# A nanobody against the BTB domain of human BTB/POZ domain-containing protein 18

The starting design was a 118-residue nanobody lying across a mostly helical face of the BTB domain of human BTB/POZ domain-containing protein 18 and reaching an adjacent loop. All structures and binding outcomes here were computed by a prediction model, and none was measured in an assay.

Target sequence: CDVLLQAEGEAVPAHCCILSACSPFFTERLERERPAQGGKVVLELGGLKISTLRKLVDFLYTSEMEVSQ

Starting nanobody: QVQLVETGGGLVQAGGSLRLSCATSGFTEDYDYDGWYRQAPGKERELVASIILGGFLEYADSVKGRFTISRDNAKNTISLEMNSLKPDDTAVYYCNIMALDPGARENWGQGTQVTVSS

Modelled complex:
């Protein structure tokens, strides 16, 4: 995993390629927050509950794995 | 200044339908979270439905299958279509929007009363 998504002081690991494929929001935010030296990107998703963030990540990964249309 | 105006509340008999609308204005950025909440007398405000990043829908278990949240970008409105209403749905309904940037703040409207009679 090359991204840490944070909400309410907790982190959910993820992959840039999955997030960017699912939403322009992530495409823009990952480019904006990319460290100059490489390494993991840390995205703080202010206002979001950690339980919602976990469900969102599950949704994004499930949707990407079902791309066979 | 961010402003949210809820409309569409009223008195309806059980089994009836209402459509709530939330007009949004004053935003200089895209918002990433759209939500409807409700608060009944003596209870905490609770989530009813939300749209996250324009695609992930979350509903409270008590309203699944009966309520539908949607957003109309052309009109800058967020709607809640409520069908098969029950007396337990009686509450003040509030819309909420926010960006998911660091330091983002919730934005709340004044609320609209929904009363469902038996």
């Amino acid at each position: 995993c090359d991204v840490l998504l944070q909400a309410e002081g907790e982190a959910v690991p993820a992959h840039c390629c999955i997030l960017s494929a699912c939403s322009p929001f992530f495409t823009e935010r990952l480019e904006r927050e990319r460290p100059a030296q490489g390494g993991k990107v840390v995205l703080e998703l202010g206002g979001l509950k950690i339980s919602t963030l976990r469900k969102l990540v599950d949704f994004l990964y499930t949707s990407e794995m079902e791309v066979s249309q | 200044q961010v402003q949210l105006v809820e409309t569409g509340g009223g008195l309806v008999q059980a089994g009836g339908s209402l459509r709530l609308s939330c007009a949004t204005s004053g935003f200089t950025e895209d918002y990433d979270y759209d939500g409807w909440y409700r608060q009944a007398p003596g209870k905490e405000r609770e989530l009813v439905a939300s749209i996250i990043l324009g695609g992930f829908l979350e509903y409270a278990d008590s309203v699944k299958g009966r309520f539908t949240i949607s957003r109309d970008n052309a009109k800058n409105t967020i709607s809640l279509e409520m069908n098969s209403l029950k007396p337990d749905d009686t509450a003040v309904y509030y819309c909420n929007i926010m960006a998911l940037d660091p330091g983002a703040r919730e934005n709340w409207g004044q609320g609209t009363q929904v009363t469902v009679s038996s």

Residues are numbered sequentially along each chain, without an antibody numbering scheme. The nanobody's CDR2 covered the helices: its I52 rested on the target's L56, its L53 on F25 and F26, and its F56 on K55, L56 and F59. Beside them, the binder's E58 made a hydrogen bond to the target's T52 and a salt bridge with K55.

From CDR3, M98 lay against the target's G47 and P102 against E44. The binder's L100 sat on the target's F25 and L48, with a backbone hydrogen bond to R29, and its D101 paired with the target's R29 and R32. From CDR1, D32 leaned on the target's F25.

Each trial made one change to the working design, the best one up to that point, and was judged against it.

## The target's F59 and its loop at G46 and G47

In trial 1, making G55->L in CDR2 raised predicted binding. The glycine had only grazed the target's F59, whereas the leucine came lightly against C22, S23, F59 and L60. None of these contacts was close, but a medium-sized nonpolar side chain probably covered some greasy surface that glycine had left open. L55 entered the working design.

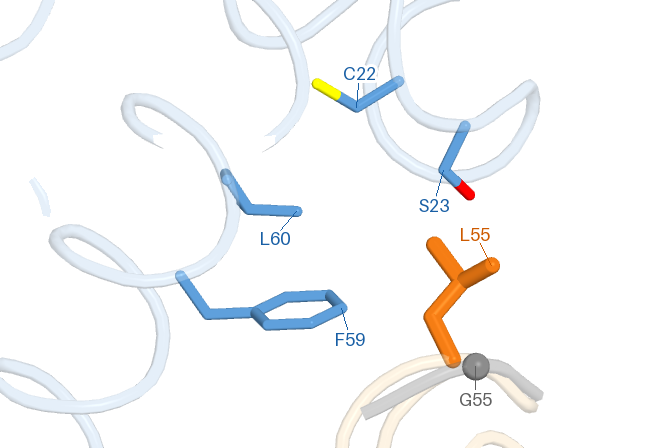
G55->L beside the target's C22, S23, F59 and L60, with the old side chain gray, the new one orange and target residues blue, as in all the close-ups. The close-ups each come from a single predicted structure, whose polar contacts are dashed; some don't hold up in repeat predictions, and the text doesn't count them.

The predicted outcome of trial 2, M98->R in CDR3, was an improvement. Methionine had simply rested on the target's G47. Arginine kept that contact and added hydrogen bonds to the backbone of G46 and G47, while the binder's L100 traded its backbone hydrogen bond to R29 for one with the backbone of G46. A glycine-rich loop offers mainly exposed backbone, and a long hydrogen-bond donor seems well suited to it. R98 was carried forward.

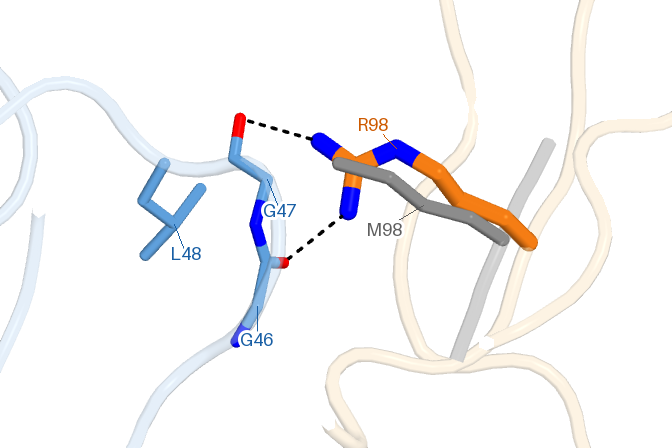
M98->R with the target's G46, G47 and L48.

For A99->L in trial 3, the computed result against the working design was a wash. Alanine and leucine at this CDR3 position both only brushed the target's G46, so the extra carbons apparently found nothing to bury. A99 stayed.

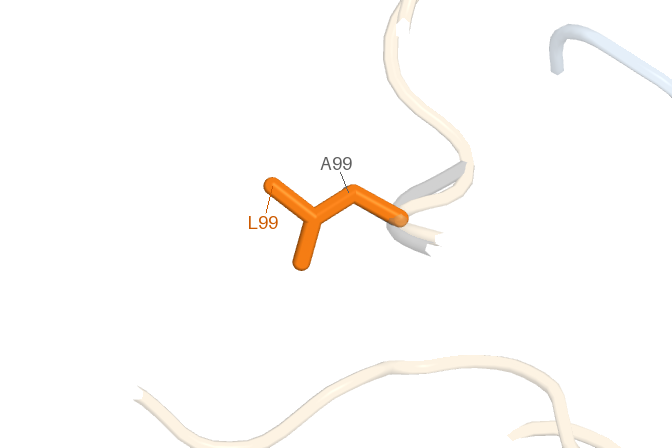
A99->L, with no target residue near enough to be drawn.

In trial 4, D34->H in CDR1 seemed favorable to predicted binding. Neither aspartate nor histidine made a lasting contact with the target, so the contacts did not explain the gain. An indirect effect on the binder's own loops or charge is possible, but that is a guess. H34 joined the working design.

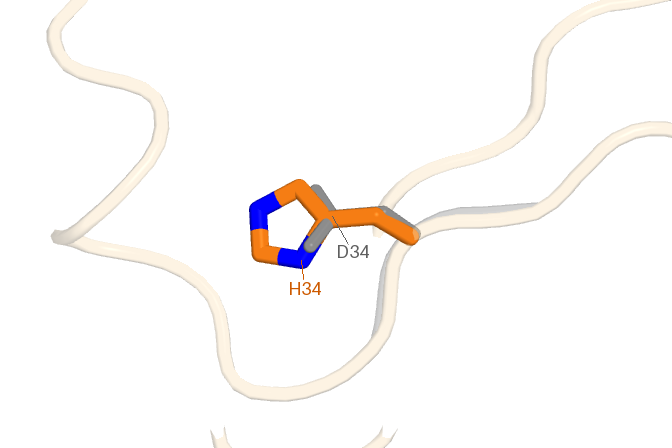
D34->H, with no target residue within drawing range.

P102->R in CDR3, trial 5, appeared detrimental to modelled binding. Like the proline, the arginine lay against the target's E44, and it added a hydrogen bond between their backbones, but no salt bridge formed. Across the interface, the binder's E58 lost its close packing with the target's T52. Proline's rigidity may have been worth more to the loop than the new bond, and P102 was retained.

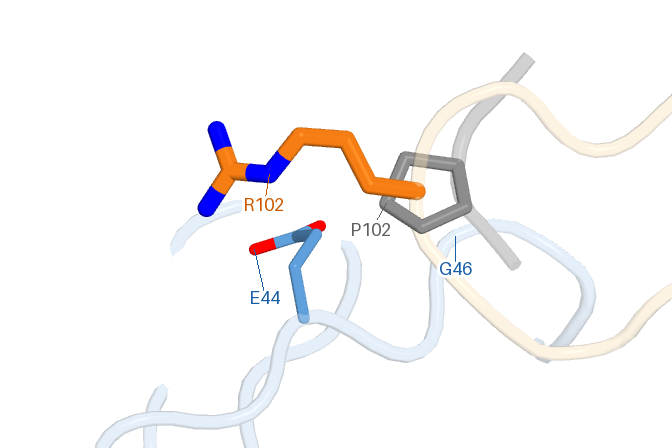
P102->R next to the target's E44 and G46.

The R98->Q variant of trial 6 was predicted to lose affinity. In the working design, arginine lay on the target's G47 and hydrogen-bonded to its backbone, whereas glutamine made only glancing contact there. Glutamine can donate hydrogen bonds too, but it is shorter and neutral. Taken with the original methionine, this suggested that the loop favored arginine's reach and charged donor group. R98 stayed.

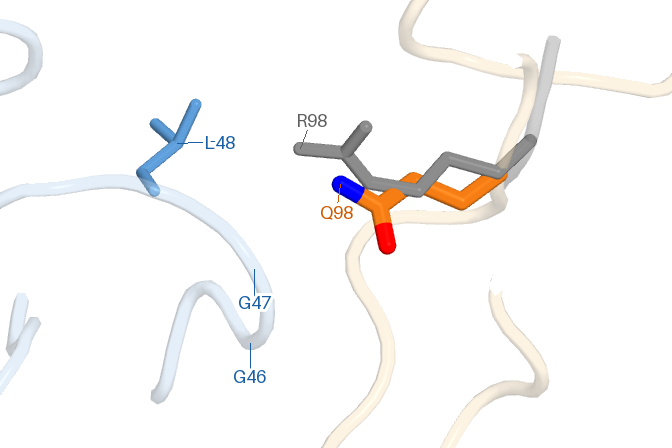
R98->Q with the target's G46, G47 and L48.

## Around the target's F25

With L100->S in CDR3, trial 7, predicted binding dropped sharply. Serine kept the backbone hydrogen bond with the target's G46 and found a hydrogen bond to R29, but gave up leucine's contacts with F25 and L48. The surroundings shifted too: the binder's Y33 met the target's G47 and bonded to the backbone of G46, the binder's I52 reached L48, and its E58 lost the salt bridge with K55. The new contacts apparently could not make up for the lost nonpolar packing and charge pair. L100 was kept.

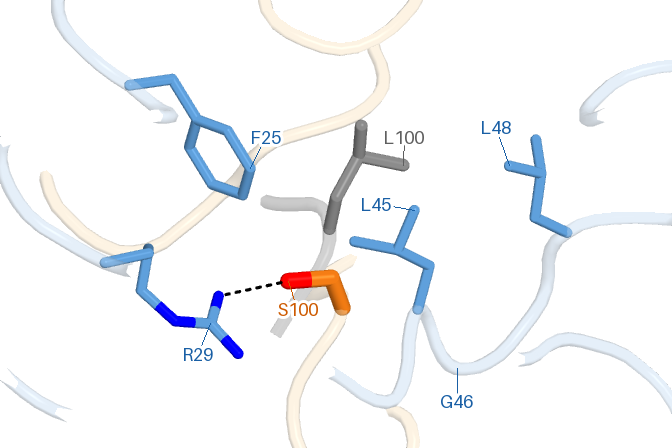
L100->S among the target's F25, R29, L45, G46 and L48.

The outcome of L53->A in CDR2, trial 8, was a large loss in predicted engagement. Leucine had lain against the target's F25 and F26, and with alanine the nanobody could no longer be placed reliably. A methyl group was probably too small to reach those aromatic rings. The change was dropped.

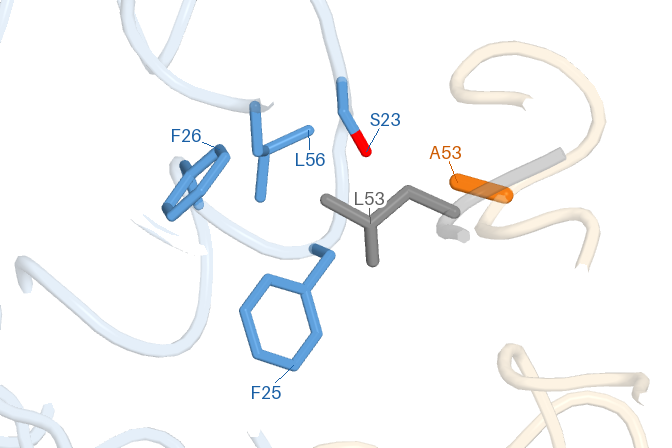
L53->A, laid onto the earlier design's pose, with the target's S23, F25, F26 and L56.

For L100->Y in trial 9, the computed result was a heavy loss relative to the working design. No trustworthy binding mode emerged, so there were no new contacts to read. Tyrosine has plenty of nonpolar surface, but its long, flat ring may not have fitted where leucine met the target's F25 and L48. The leucine stayed.

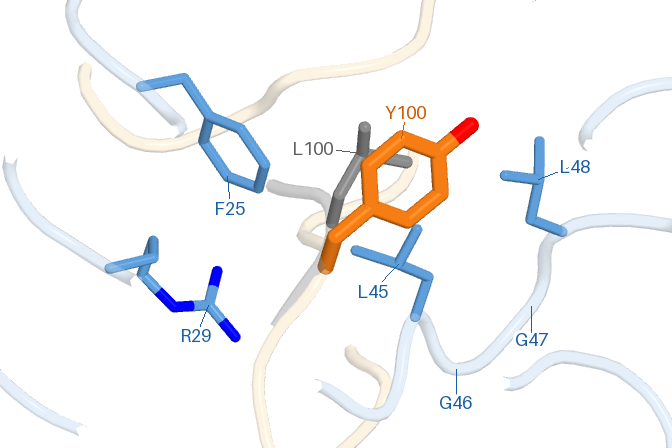
L100->Y with the target's F25, R29 and the loop from L45 to L48.

In trial 10, L100->E seemed strongly unfavorable to predicted binding, and the position of the nanobody was again uncertain. The target's R29 and R32 were nearby as possible partners for a carboxylate, but the leucine's own side-chain partners had been F25 and L48. Putting a charge against those is likely to be costly, because it must shed water to get there. The change was not kept.

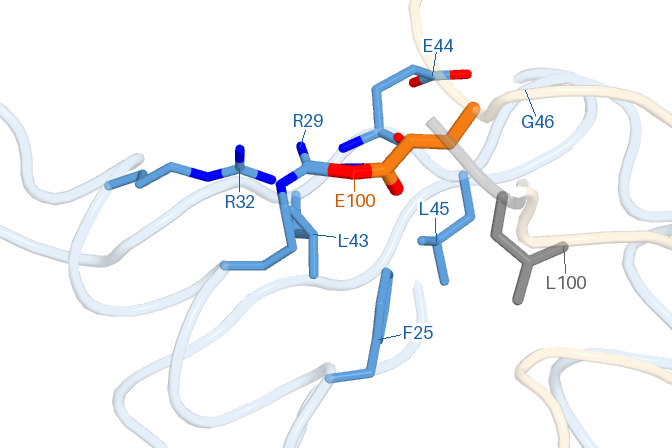
L100->E with the target's F25, R29, R32 and the stretch from L43 to G46.

## The helix from T52 to L60 and the neighbouring loop

F56->Y in CDR2, trial 11, appeared inconsequential for modelled binding. Tyrosine lay against the target's K55, L56 and F59 just as phenylalanine had. The ring presumably did the work in both cases, with the hydroxyl accommodated but finding no partner. The working design kept F56.

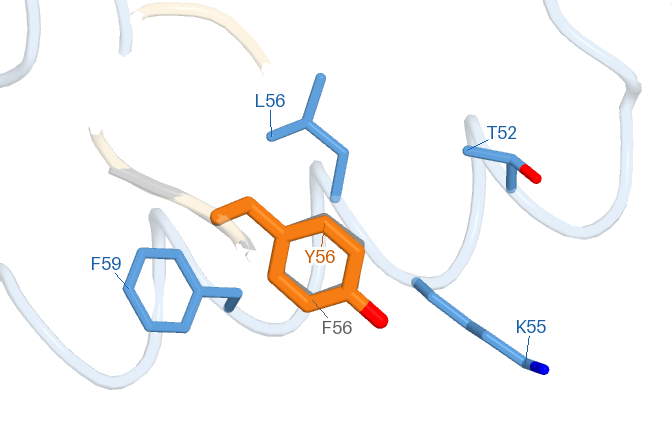
F56->Y against the target's T52, K55, L56 and F59.

The L55->Y variant of trial 12 was predicted to lose a great deal of affinity. Where the binder's leucine had lightly touched the target's C22, S23, F59 and L60, tyrosine pressed against F59 and L60 and hydrogen-bonded to the backbone of C22. These closer contacts did not account for the loss. Since leucine had beaten both glycine and tyrosine, the spot may have had room for moderate bulk only. L55 remained.

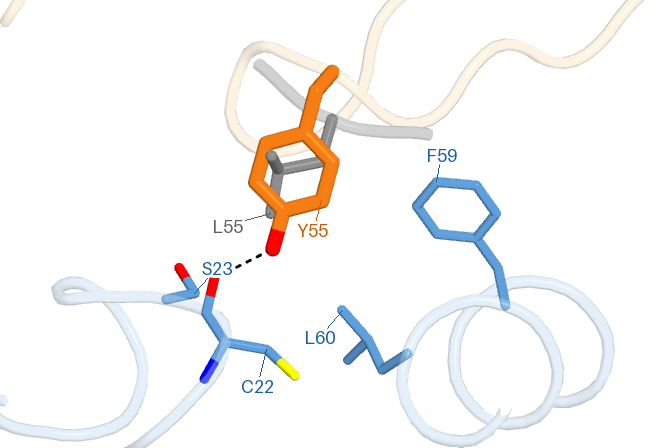
L55->Y with the target's C22, S23, F59 and L60.

When L100->G was made in trial 13, predicted binding fell steeply and no dependable arrangement of the complex was found. Glycine could in principle still make the backbone hydrogen bond with the target's G46, but it had no side chain to offer F25 and L48, and it may have loosened CDR3. With serine, tyrosine and glutamate also faring badly, leucine's size and nonpolar character both seemed to matter, and it was retained.

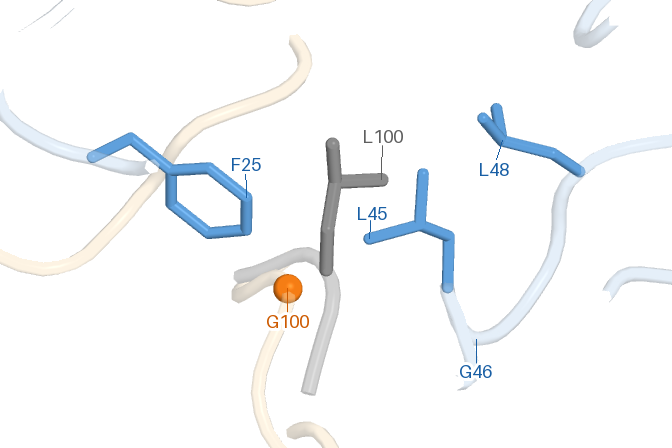
L100->G, laid onto the earlier design's pose, with the target's F25, L45, G46 and L48.

## The target's basic residues and aromatic patch

The predicted outcome of D101->Y in CDR3, trial 14, was a loss. Aspartate had formed salt bridges with the target's R29 and R32, while tyrosine only skimmed R29, E44 and G46. Those arginines apparently favored a complementary charge over a loosely placed ring. D101 stayed.

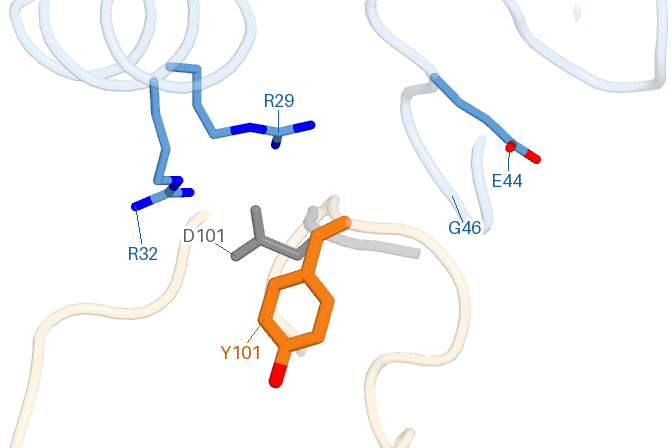
D101->Y near the target's R29, R32, E44 and G46.

Measured against the working design's prediction, L53->F in trial 15 was a large computed loss. Phenylalanine kept leucine's contacts with the target's F25 and F26 and also reached L56, so the contacts alone gave no reason for the drop. Read alongside the alanine, it suggested a closely fitted site that a rigid ring filled awkwardly. L53 was kept.

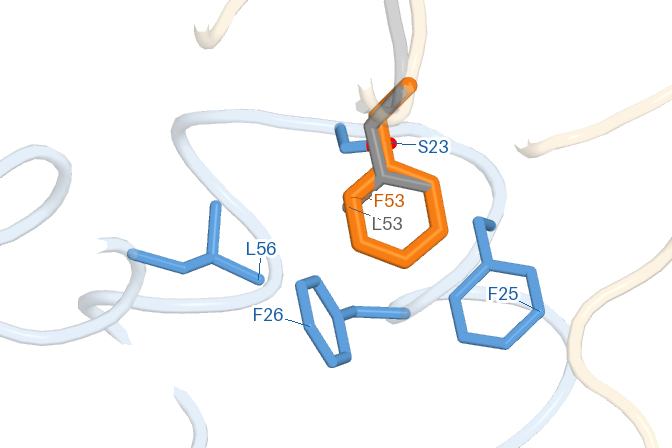
L53->F among the target's S23, F25, F26 and L56.

In trial 16, E58->N in CDR2 seemed very unfavorable to predicted binding, and left the docking of the nanobody unresolved. Glutamate had lain against the target's T52, hydrogen-bonded to it and paired with K55. Asparagine is both shorter and uncharged, so lost reach, lost charge or both could have been responsible. The working design kept E58.

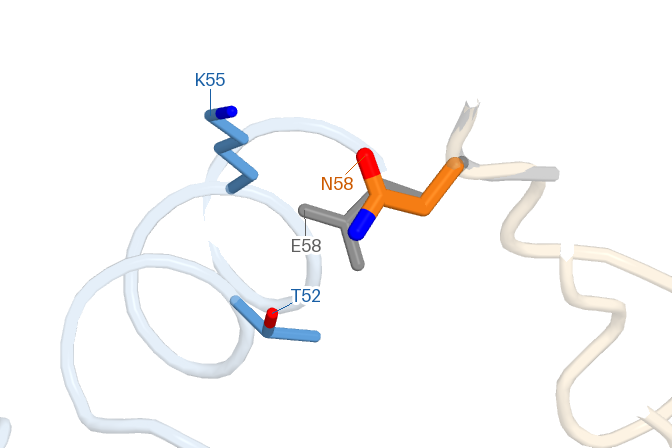
E58->N, laid onto the earlier design's pose, with the target's T52 and K55.

D32->I in CDR1, trial 17, appeared highly detrimental to modelled binding. In the working design, the binder's aspartate both leaned on the target's F25 and formed a salt bridge with R29. Isoleucine kept only the F25 contact, and the binder's E58 lost its packing against T52. Even beside an aromatic ring, the charge pair was apparently worth more than extra nonpolar surface. D32 stayed.

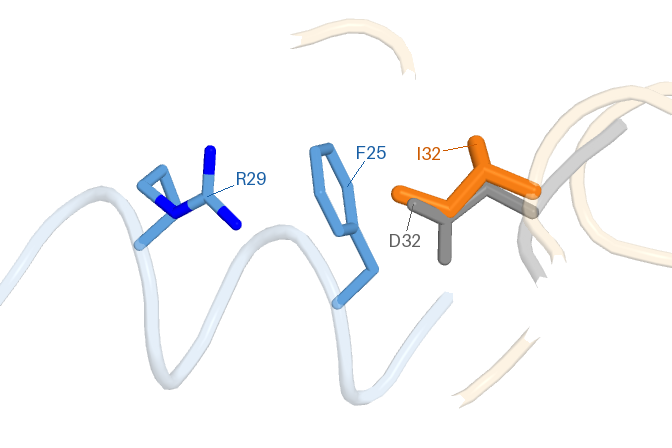
D32->I beside the target's F25 and R29.

The I52->S variant of trial 18 was predicted to lose much of its affinity, and it settled into no convincing position on the target. This CDR2 isoleucine had rested on the target's L56. A small polar serine probably left a gap in the nonpolar layer between the proteins. I52 was retained.

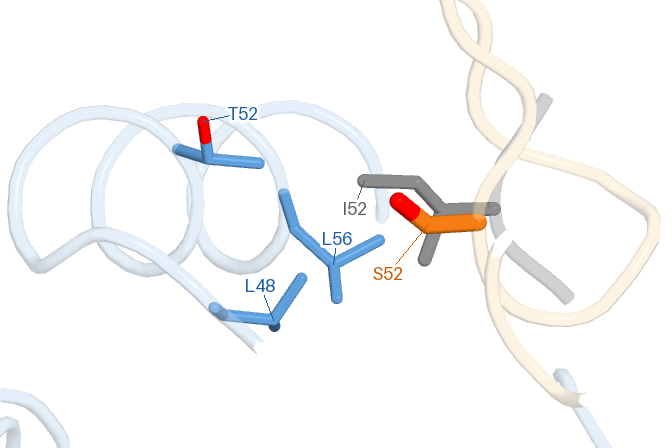
I52->S with the target's L48, T52 and L56.

With L53->R in trial 19, predicted binding went far down, and the complex could not be modelled with confidence. The change put a long, charged side chain where leucine had met the target's F25 and F26. As with alanine and phenylalanine, the likeliest reading was a poor match to a site suited to a compact aliphatic group, here with the added cost of burying a charge. L53 stayed.

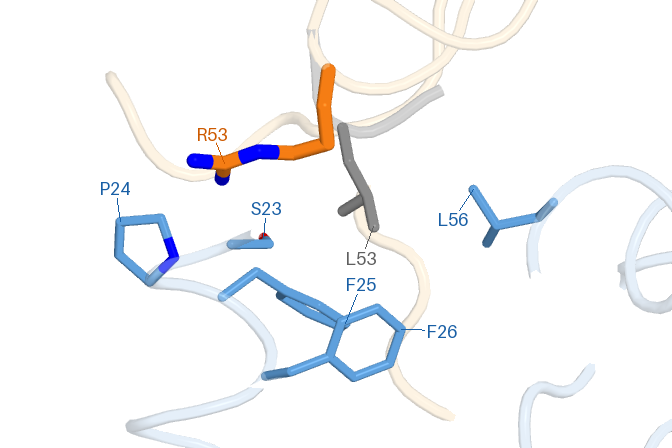
L53->R with the target's S23, P24, F25, F26 and L56.

## The resulting complex

The best design overall was the one reached in trial 4, carrying D34->H/G55->L/M98->R. Its predicted binding was far better than that of the start, and its interface was modelled with confidence. In that model the binder's Y33, which no trial changed, also rested on the target's L48.

Final nanobody: QVQLVETGGGLVQAGGSLRLSCATSGFTEDYDYHGWYRQAPGKERELVASIILGLFLEYADSVKGRFTISRDNAKNTISLEMNSLKPDDTAVYYCNIRALDPGARENWGQGTQVTVSS

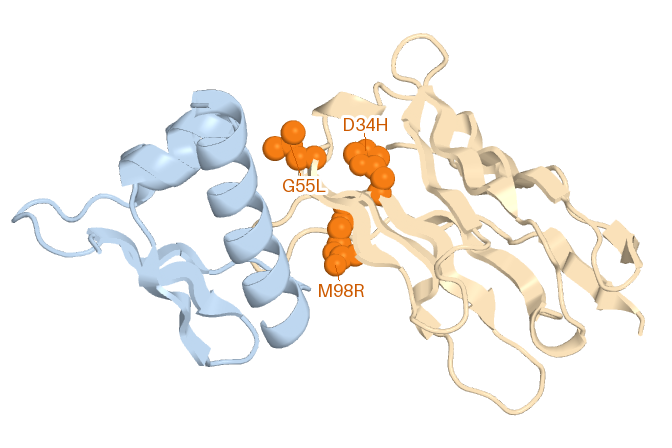
The whole final complex, with the target pale blue, the binder pale orange and the side chains that differ from the start as orange spheres.

## What this target wants from a binder

The predictions favor closely fitted nonpolar side chains over the target's F25, F26, L48, L56 and F59. On the binder, that means leucine at 53 and 100, where every smaller, aromatic or charged replacement tried did much worse, along with isoleucine at 52 and either phenylalanine or tyrosine at 56. Leucine at 55 suits the patch by the target's F59 and L60.

Around that core, they favor acidic side chains facing the target's basic ones: the binder's D32 toward R29, its D101 toward R29 and R32, and its E58 toward K55 and the neighbouring T52. The target's glycine loop is best served by arginine at binder position 98, which hydrogen-bonds to its backbone. Proline is preferred to arginine at 102, histidine is preferred to aspartate at 34 for reasons the contacts do not show, and 99 takes alanine or leucine about equally.

The changes to avoid, on these predictions, are shrinking or charging the nonpolar core, neutralizing the acidic contacts, and putting aromatic rings at binder positions 53, 55 or 100. An added hydrogen bond or a closer contact was not enough by itself, since several variants gained one and were still predicted to bind less well.